Side-chain swaps in a minibinder against glutathione peroxidase

The target is glutathione peroxidase, with the sequence: MKHYSIILCLLLIGAFSTKAQEKSTSTDFYSFKSTNIQGQNVSMKAFKGKVVLIVNTASKCGYTPQYEGLEKLYKTYKNRGLVILGFPCNQFGNQEPGSAEEIAKFCTLKYDVTFPMFMKIDVNGENADPLYKYLKASLPDNGTGDIKWNFTKFLLDKNGKPIKRYASAIKPEELAADIEKLLL

The starting design is a 67-residue minibinder: QSPAERAFLEFVKDPENAKIVMGILQRMMNIVDEEMYEAEDDDERRAYVDMMAGLEDLADMVEAAQQ

The two are predicted to dock like this:
């Protein structure tokens, strides 16, 4: 999360026996806030108790038809505690060039998307959104590297813990079994 | 693990080689995705999806070799 200078961190450790080492309030999913596509700030605490699926999206991608499967997944499981969070991103093939308004209109008119959509962000590089830096760092398996393409998925359990990352080619319907397991 | 896969992994342990290979993979992914987006035939589109999946796997392998 925070990129403190090594010097600053060392000084704090030396000064304290405490600190940091604080276990506690380490950064977790619920510490993040994001701006939804309507311009409102949304705390991830709003999704406490829900299974969360996070997806970086684009409107002009060969995988864009996955919006249909994502919406179907959302409709199937939302009343049992699933939420899907869509984050438009233009970093892969420049396939999300539009404004927030254009993206929102596309999602609604073309794919009837009803799950939360957010403002366009970067997911890789120095200016990557803090949530994505966290997601990439948090998984215990080989899914900790940079995002490779549009429609990469992160699945989080009811306590906000990142559980699994899915490559772009994995269709939304293929996640159903993993979602069912986490909803039990 | 095939001898070819082992040779590839050894090659991309070098950061300079990894950088070059990643650049090539990104360009290939751009090309394949454009074809996938424009595909009119379901069998053709499925072939491009398979190609994208393979390219993403290769990119993951290059990145893992740097860890």

All structures and effects on binding described here are computational predictions, not measurements.

1. The swap N30→V, in the binder's second helix, is predicted to bind better than the starting design. The asparagine only grazes target residues G93 and W149, whereas the valine rests against W149. A small nonpolar side chain probably suits the tryptophan's broad ring better than a polar amide does. This variant becomes the working design.

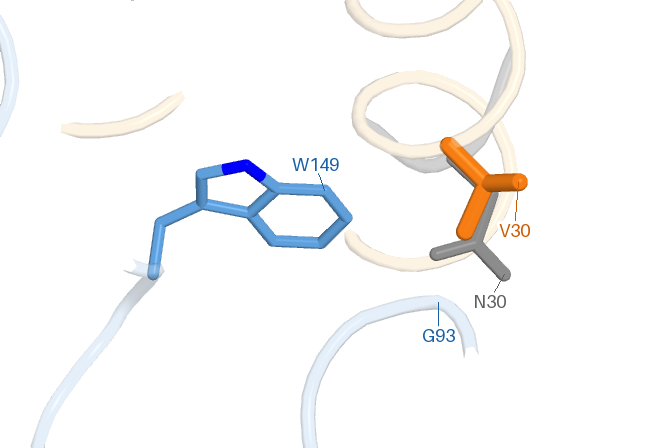
N30→V beside target G93 and W149, with the old side chain in gray, the new one in orange and target residues in blue. Throughout, dashed lines are the polar contacts of just the one model drawn; the discussion ignores those that don't recur across predictions.

2. D33→S, about a turn further along that helix, scores far below the working design. The aspartate lies against target C61 and W149 and hydrogen-bonds to Q95, W149 and the backbone of G62. Serine keeps the bonds to G62 and Q95 but loses the C61 contact and the bond to W149. A short, neutral hydroxyl seems a poor substitute for a carboxylate, which can accept hydrogen bonds from several directions. D33 stays.

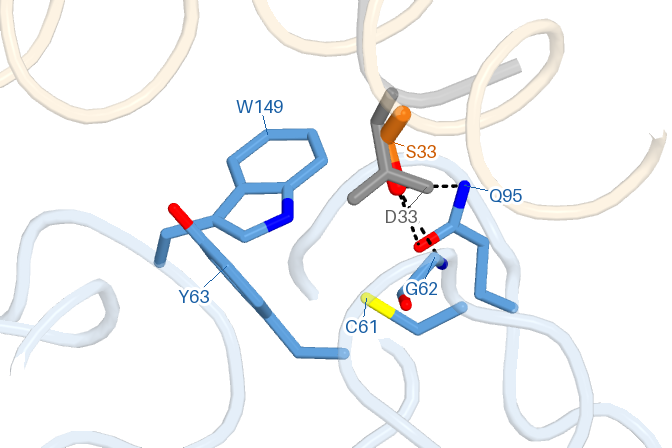
D33→S with target C61, G62, Q95 and W149.

3. In the binder's third helix, E63→W is strongly disfavored by the calculation. The glutamate forms a salt bridge with target K148 and a hydrogen bond with T144, although it also sits near the negative charge of D146. Tryptophan retains only a contact with T144, and binder E56 and Q67 lose touch with target A167 and G143, respectively. The lost polar interactions apparently outweigh any relief from charge repulsion, and the swap is dropped.

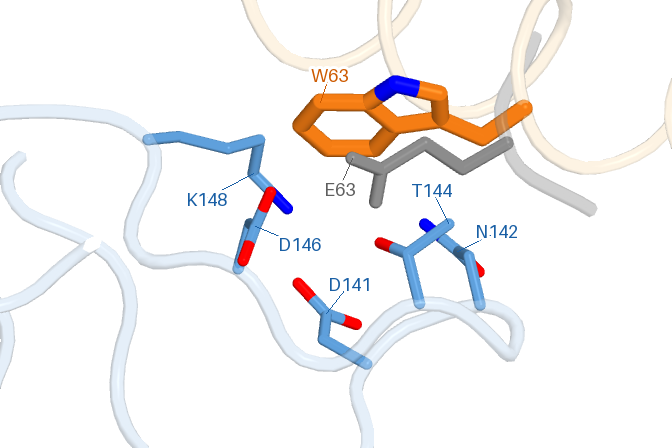
E63→W with target T144, D146 and K148.

4. The variant D33→N is predicted to bind worse, though the penalty is smaller than for serine. Asparagine has nearly the shape of aspartate but no charge, and one oxygen is replaced by a hydrogen-bond donor. It still bonds to target G62 and Q95, yet gives up the C61 contact and the bond to W149, while binder V49 loses target Y63. Shape alone therefore appears insufficient, and the aspartate is retained.

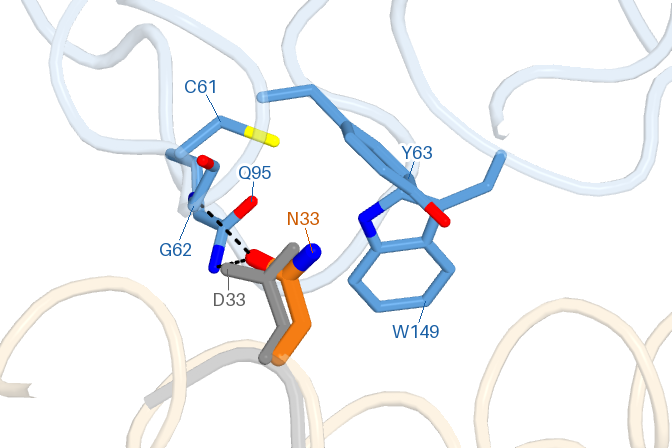
D33→N with target C61, G62, Q95 and W149.

5. Q26→H and D33→E in the second helix, together with Q67→E at the binder's C-terminus, are predicted to be severely damaging. The model cannot place this variant reliably, so its contacts are unknown. In the working design, Q26 brushes target W149 and Q67 meets G143, while D33 is far more extensively engaged. Lengthening D33 is a plausible cause, but this variant cannot separate the swaps. None is kept.

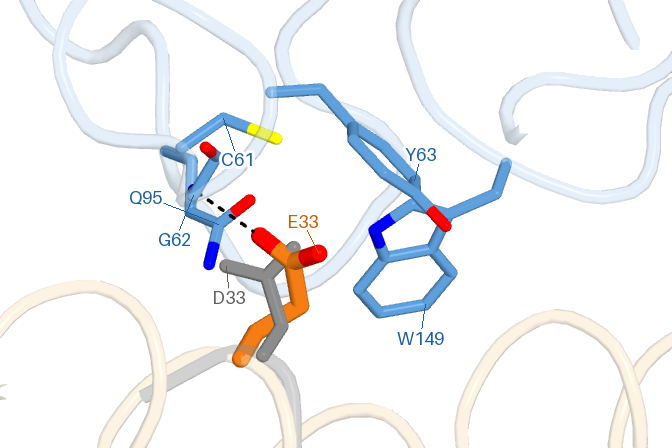
D33→E with target C61, G62, Q95 and W149.

6. The combination of E56→H and E63→A in the third helix with the terminal Q67→M scores far below the working design. Histidine stays against target K148 but trades A167 and a backbone bond to S168 for contact with W149. Alanine cannot bridge to K148 and scarcely reaches T144, while methionine keeps the G143 contact. The binder also shifts, and its V30, V49 and A59 lose their contacts. Removing both acids near the target's lysine may be responsible, though neither swap is isolated. The working design is unchanged.

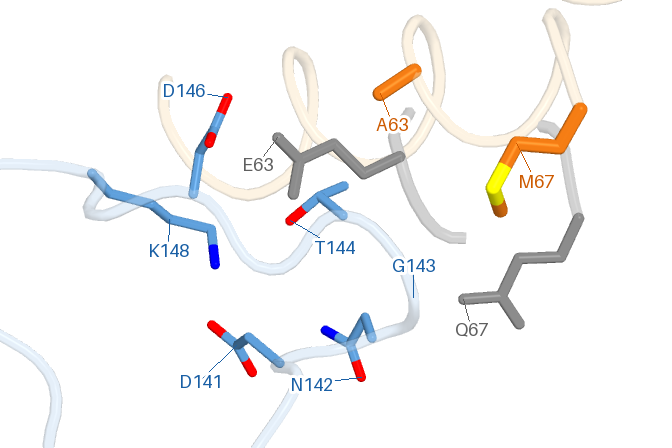
E63→A and Q67→M with target G143, T144, D146 and K148.

7. A variant carrying E35→A in the second helix and A59→M and D60→I in the third is predicted to bind better. Position 35 has no consistent target contact before or after, and methionine lies against target K148 as alanine did. Isoleucine gives up the aspartate's salt bridge to K148 and instead fits against D141, N142 and K148. Binder E63 keeps its own salt bridge and gains G143 and a backbone bond to T144, although it now also lies near D141, and Q67 loses its packing with G143. Broader coverage of this target loop, or less negative charge near its aspartates, could explain the gain, but no single swap can be credited. All three enter the working design.

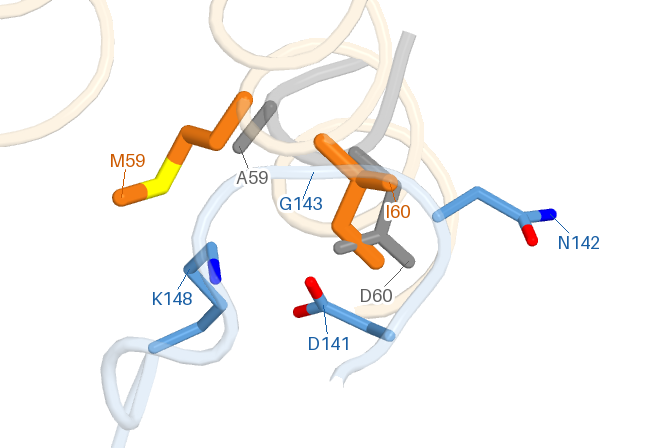
D60→I and A59→M with target D141, N142, G143 and K148.

8. Combining D33→N and Y37→L in the second helix with E63→V in the third is strongly disfavored by the calculation, and no dependable binding arrangement emerges. The swaps remove the carboxylate held by target G62, Q95 and W149, the ring lying over target K60, C61 and G62, and the acid paired with K148. Disturbing both helices at once probably leaves too little to position the binder. The variant is set aside.

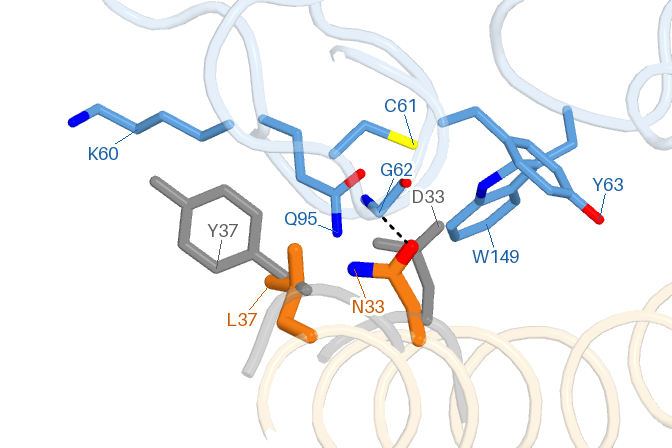
D33→N and Y37→L with target K60, C61, G62, Q95 and W149.

9. The single swap I60→N is predicted to be tolerated, scoring level with the working design. In place of the isoleucine's contacts with target D141, N142 and K148, asparagine touches T144 and hydrogen-bonds to K148. Binder E63 moves away from the charge of D141 but loses its backbone bond to T144. These exchanges seem to cancel, suggesting that position 60 need not be hydrophobic. With no gain, I60 remains.

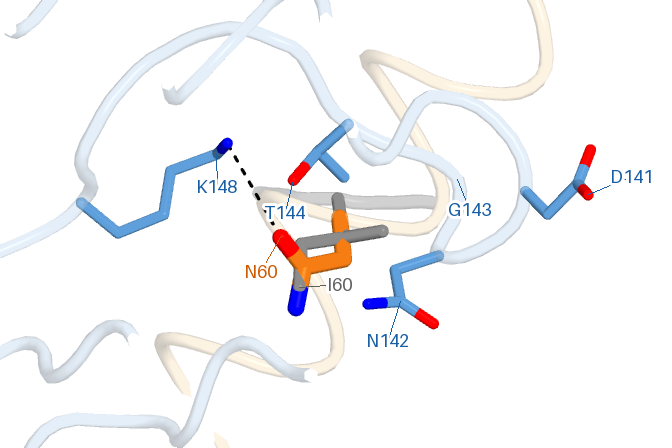
I60→N with target D141, N142, T144 and K148.

10. V30→L, D33→T and M36→Y, all on the contact face of the second helix, are together predicted to bind far worse. The model finds no trustworthy placement for the binder. Leucine enlarges the residue beside target W149, threonine removes the hydrogen-bonding carboxylate, and tyrosine puts a rigid ring where flexible methionine meets G62 and Y63. The earlier results make position 33 a suspect, but crowding at the other positions may contribute. No swap is carried forward.

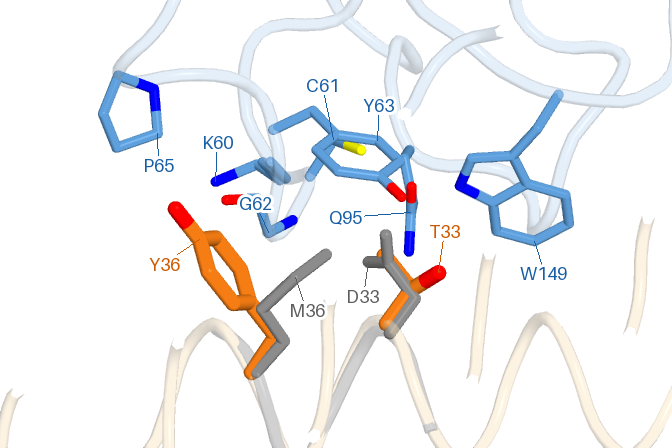
D33→T and M36→Y, laid onto the working design's pose, with target C61, G62, Y63, Q95 and W149.

11. With E63→R, the binder scores far below the working design. Arginine still touches target T144, but the hydrogen bonds to that residue, the G143 contact and the salt bridge to K148 all disappear. Binder Q67 regains its packing with G143, to little apparent benefit. A positive charge might seem suited to the nearby target D141 and D146, yet no salt bridge forms with either. As with tryptophan, the loss of glutamate's specific interactions probably dominates, and E63 stays.

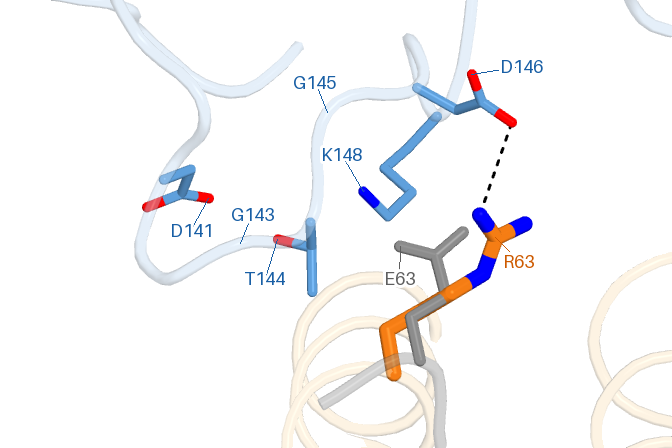
E63→R with target D141, G143, T144, D146 and K148.

12. S2→T near the N-terminus, M36→Y in the second helix and E63→D in the third are jointly predicted to be highly damaging. Position 2 makes no lasting target contact in either form. Aspartate preserves the salt bridge to target K148 and the bonds to T144, and binder E56 gains hydrogen bonds to S168. Tyrosine, however, keeps only G62 and loses target Y63, while binder Y37, M52 and I60 lose G62, W149 and D141, respectively. The ring at 36 may unsettle neighboring packing, although a cost from the shorter acid cannot be excluded. The variant is not adopted.

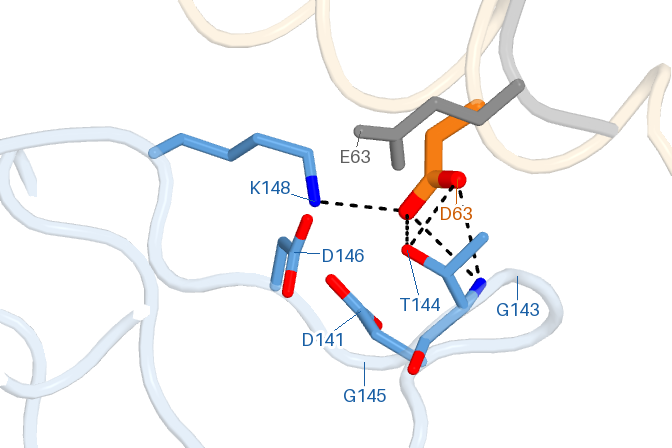
E63→D with target G143, T144, D146 and K148.

13. E56→Y, in the third helix, is predicted to bind worse. Tyrosine keeps the glutamate's contacts with target K148 and A167 and adds W149 and S168, so the contacts alone do not explain the decline. The glutamate's charge may be useful near K148 even without a direct salt bridge, which would also fit the histidine in variant 6. E56 is retained.

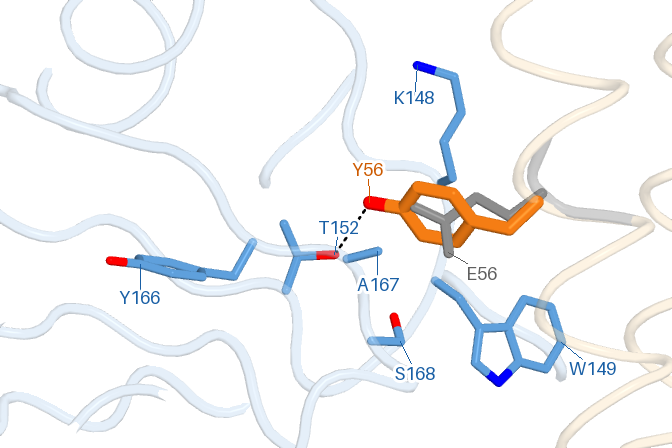
E56→Y with target K148, W149, A167 and S168.

14. The calculation strongly disfavors M36→N in the second helix combined with E56→Y and I60→K in the third. The binder's position is too uncertain for contacts to be assigned. E56→Y is already unfavorable alone; in addition, asparagine shortens the nonpolar side chain beside target Y63, and lysine brings a positive charge toward target K148. Either could deepen the penalty, and the working design stands.

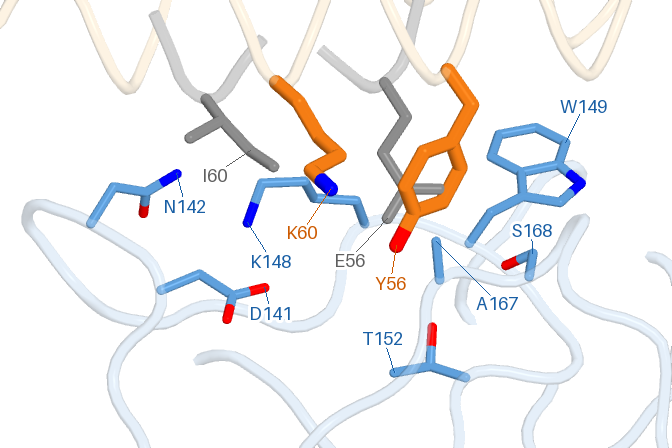
E56→Y and I60→K with target D141, N142, K148, W149 and A167.

15. On its own, D33→E scores far below the working design. Glutamate keeps both the charge and the hydrogen bonds to target G62, Q95 and W149, but it lies against G62 instead of C61. Binder Y37 loses target K60 and binder M52 loses W149, despite new contacts from Q26 to W149 and E63 to K148. The extra methylene probably forces the surrounding interface to adjust. Taken with serine and asparagine, this suggests that the site needs both the length and the carboxylate of aspartate, which stays.

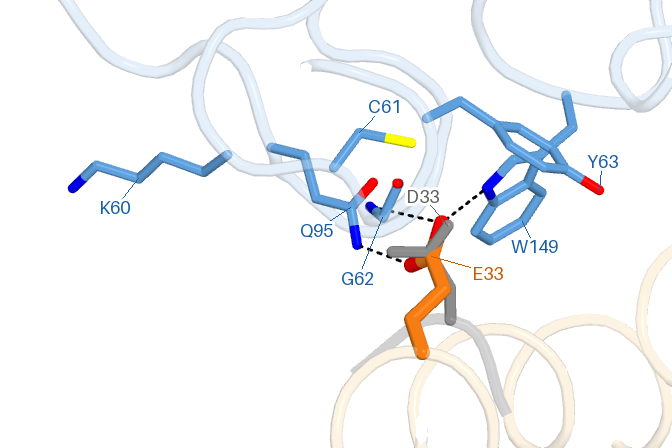
D33→E with target K60, C61, G62, Q95 and W149.

16. A53→Y, in the third helix, is predicted to be damaging. Alanine only skims target Y63 and A169, whereas tyrosine makes fuller contact with A169. Further along the helix, binder I60 loses K148 and E63 moves away from D146. The large ring may nudge the helix out of its preferred position, so the alanine is kept.

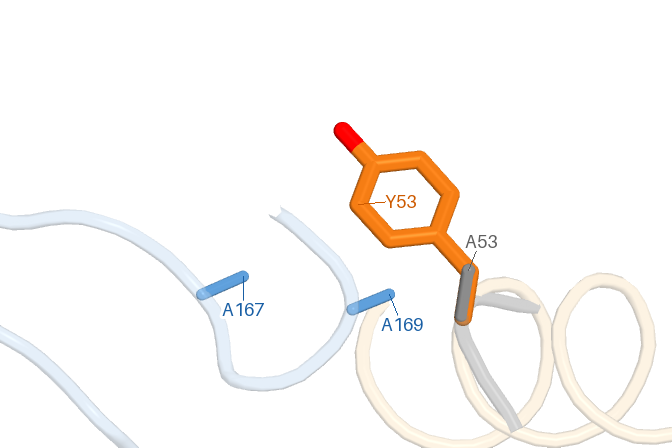
A53→Y with target A167 and A169.

17. Y37→D in the second helix, with V49→S and I60→V in the third, leaves predicted binding essentially unchanged. Aspartate keeps target G62 but loses K60 and C61, and the smaller valine at 60 only just reaches K148. In return, serine contacts and hydrogen-bonds to target Y63, which V49 merely grazed, and binder E56 bonds to the backbone of S168. New polar interactions may offset the lost packing, though the individual effects are unresolved. The working design is retained.

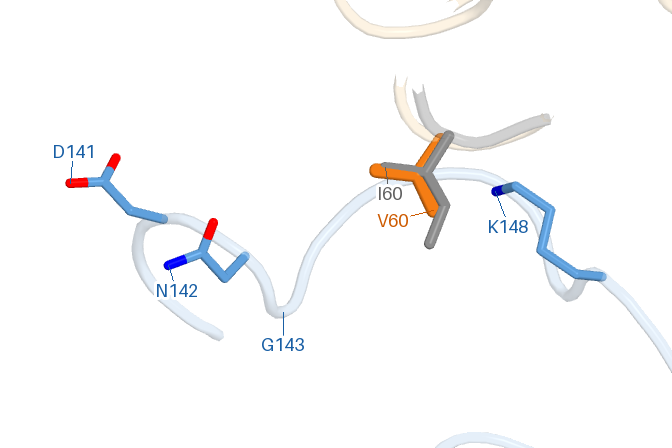
I60→V with target D141, N142 and K148.

The best design overall is variant 7, which carries N30→V, E35→A, A59→M and D60→I. It has a confidently modelled interface and is predicted to bind better than the starting design.

Its sequence is: QSPAERAFLEFVKDPENAKIVMGILQRMMVIVDEAMYEAEDDDERRAYVDMMAGLEDLMIMVEAAQQ

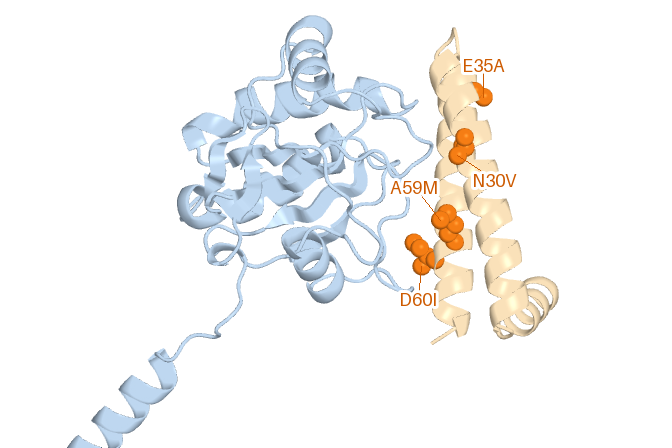
The final complex, with the target in pale blue, the binder in pale orange and side chains that differ from the start as orange spheres.

The predictions favor a binder that holds this target through two acidic residues with nonpolar packing around them. Position 33 calls for aspartate, hydrogen-bonded to target G62, Q95 and W149; shorter, neutral and longer replacements are all disfavored. Position 63 favors glutamate, paired with target K148 and bonded to T144, despite the acids nearby. Around target W149, valine is preferred to asparagine at binder position 30, alongside M29 and M52, whose roles are untested. Binder M36 covers target G62 and Y63, and every variant replacing it fares poorly, though always with other swaps present.

Near target K148, the calculation favors keeping binder E56, and M59 and I60 are advantageous as part of a combined change. Position 60 also accepts asparagine, and smaller residues at 37, 49 and 60 are tolerated together. The predictions argue against altering D33, against tryptophan or arginine at 63, and against tyrosine at 53 or 56, where added contact brings no predicted gain in binding.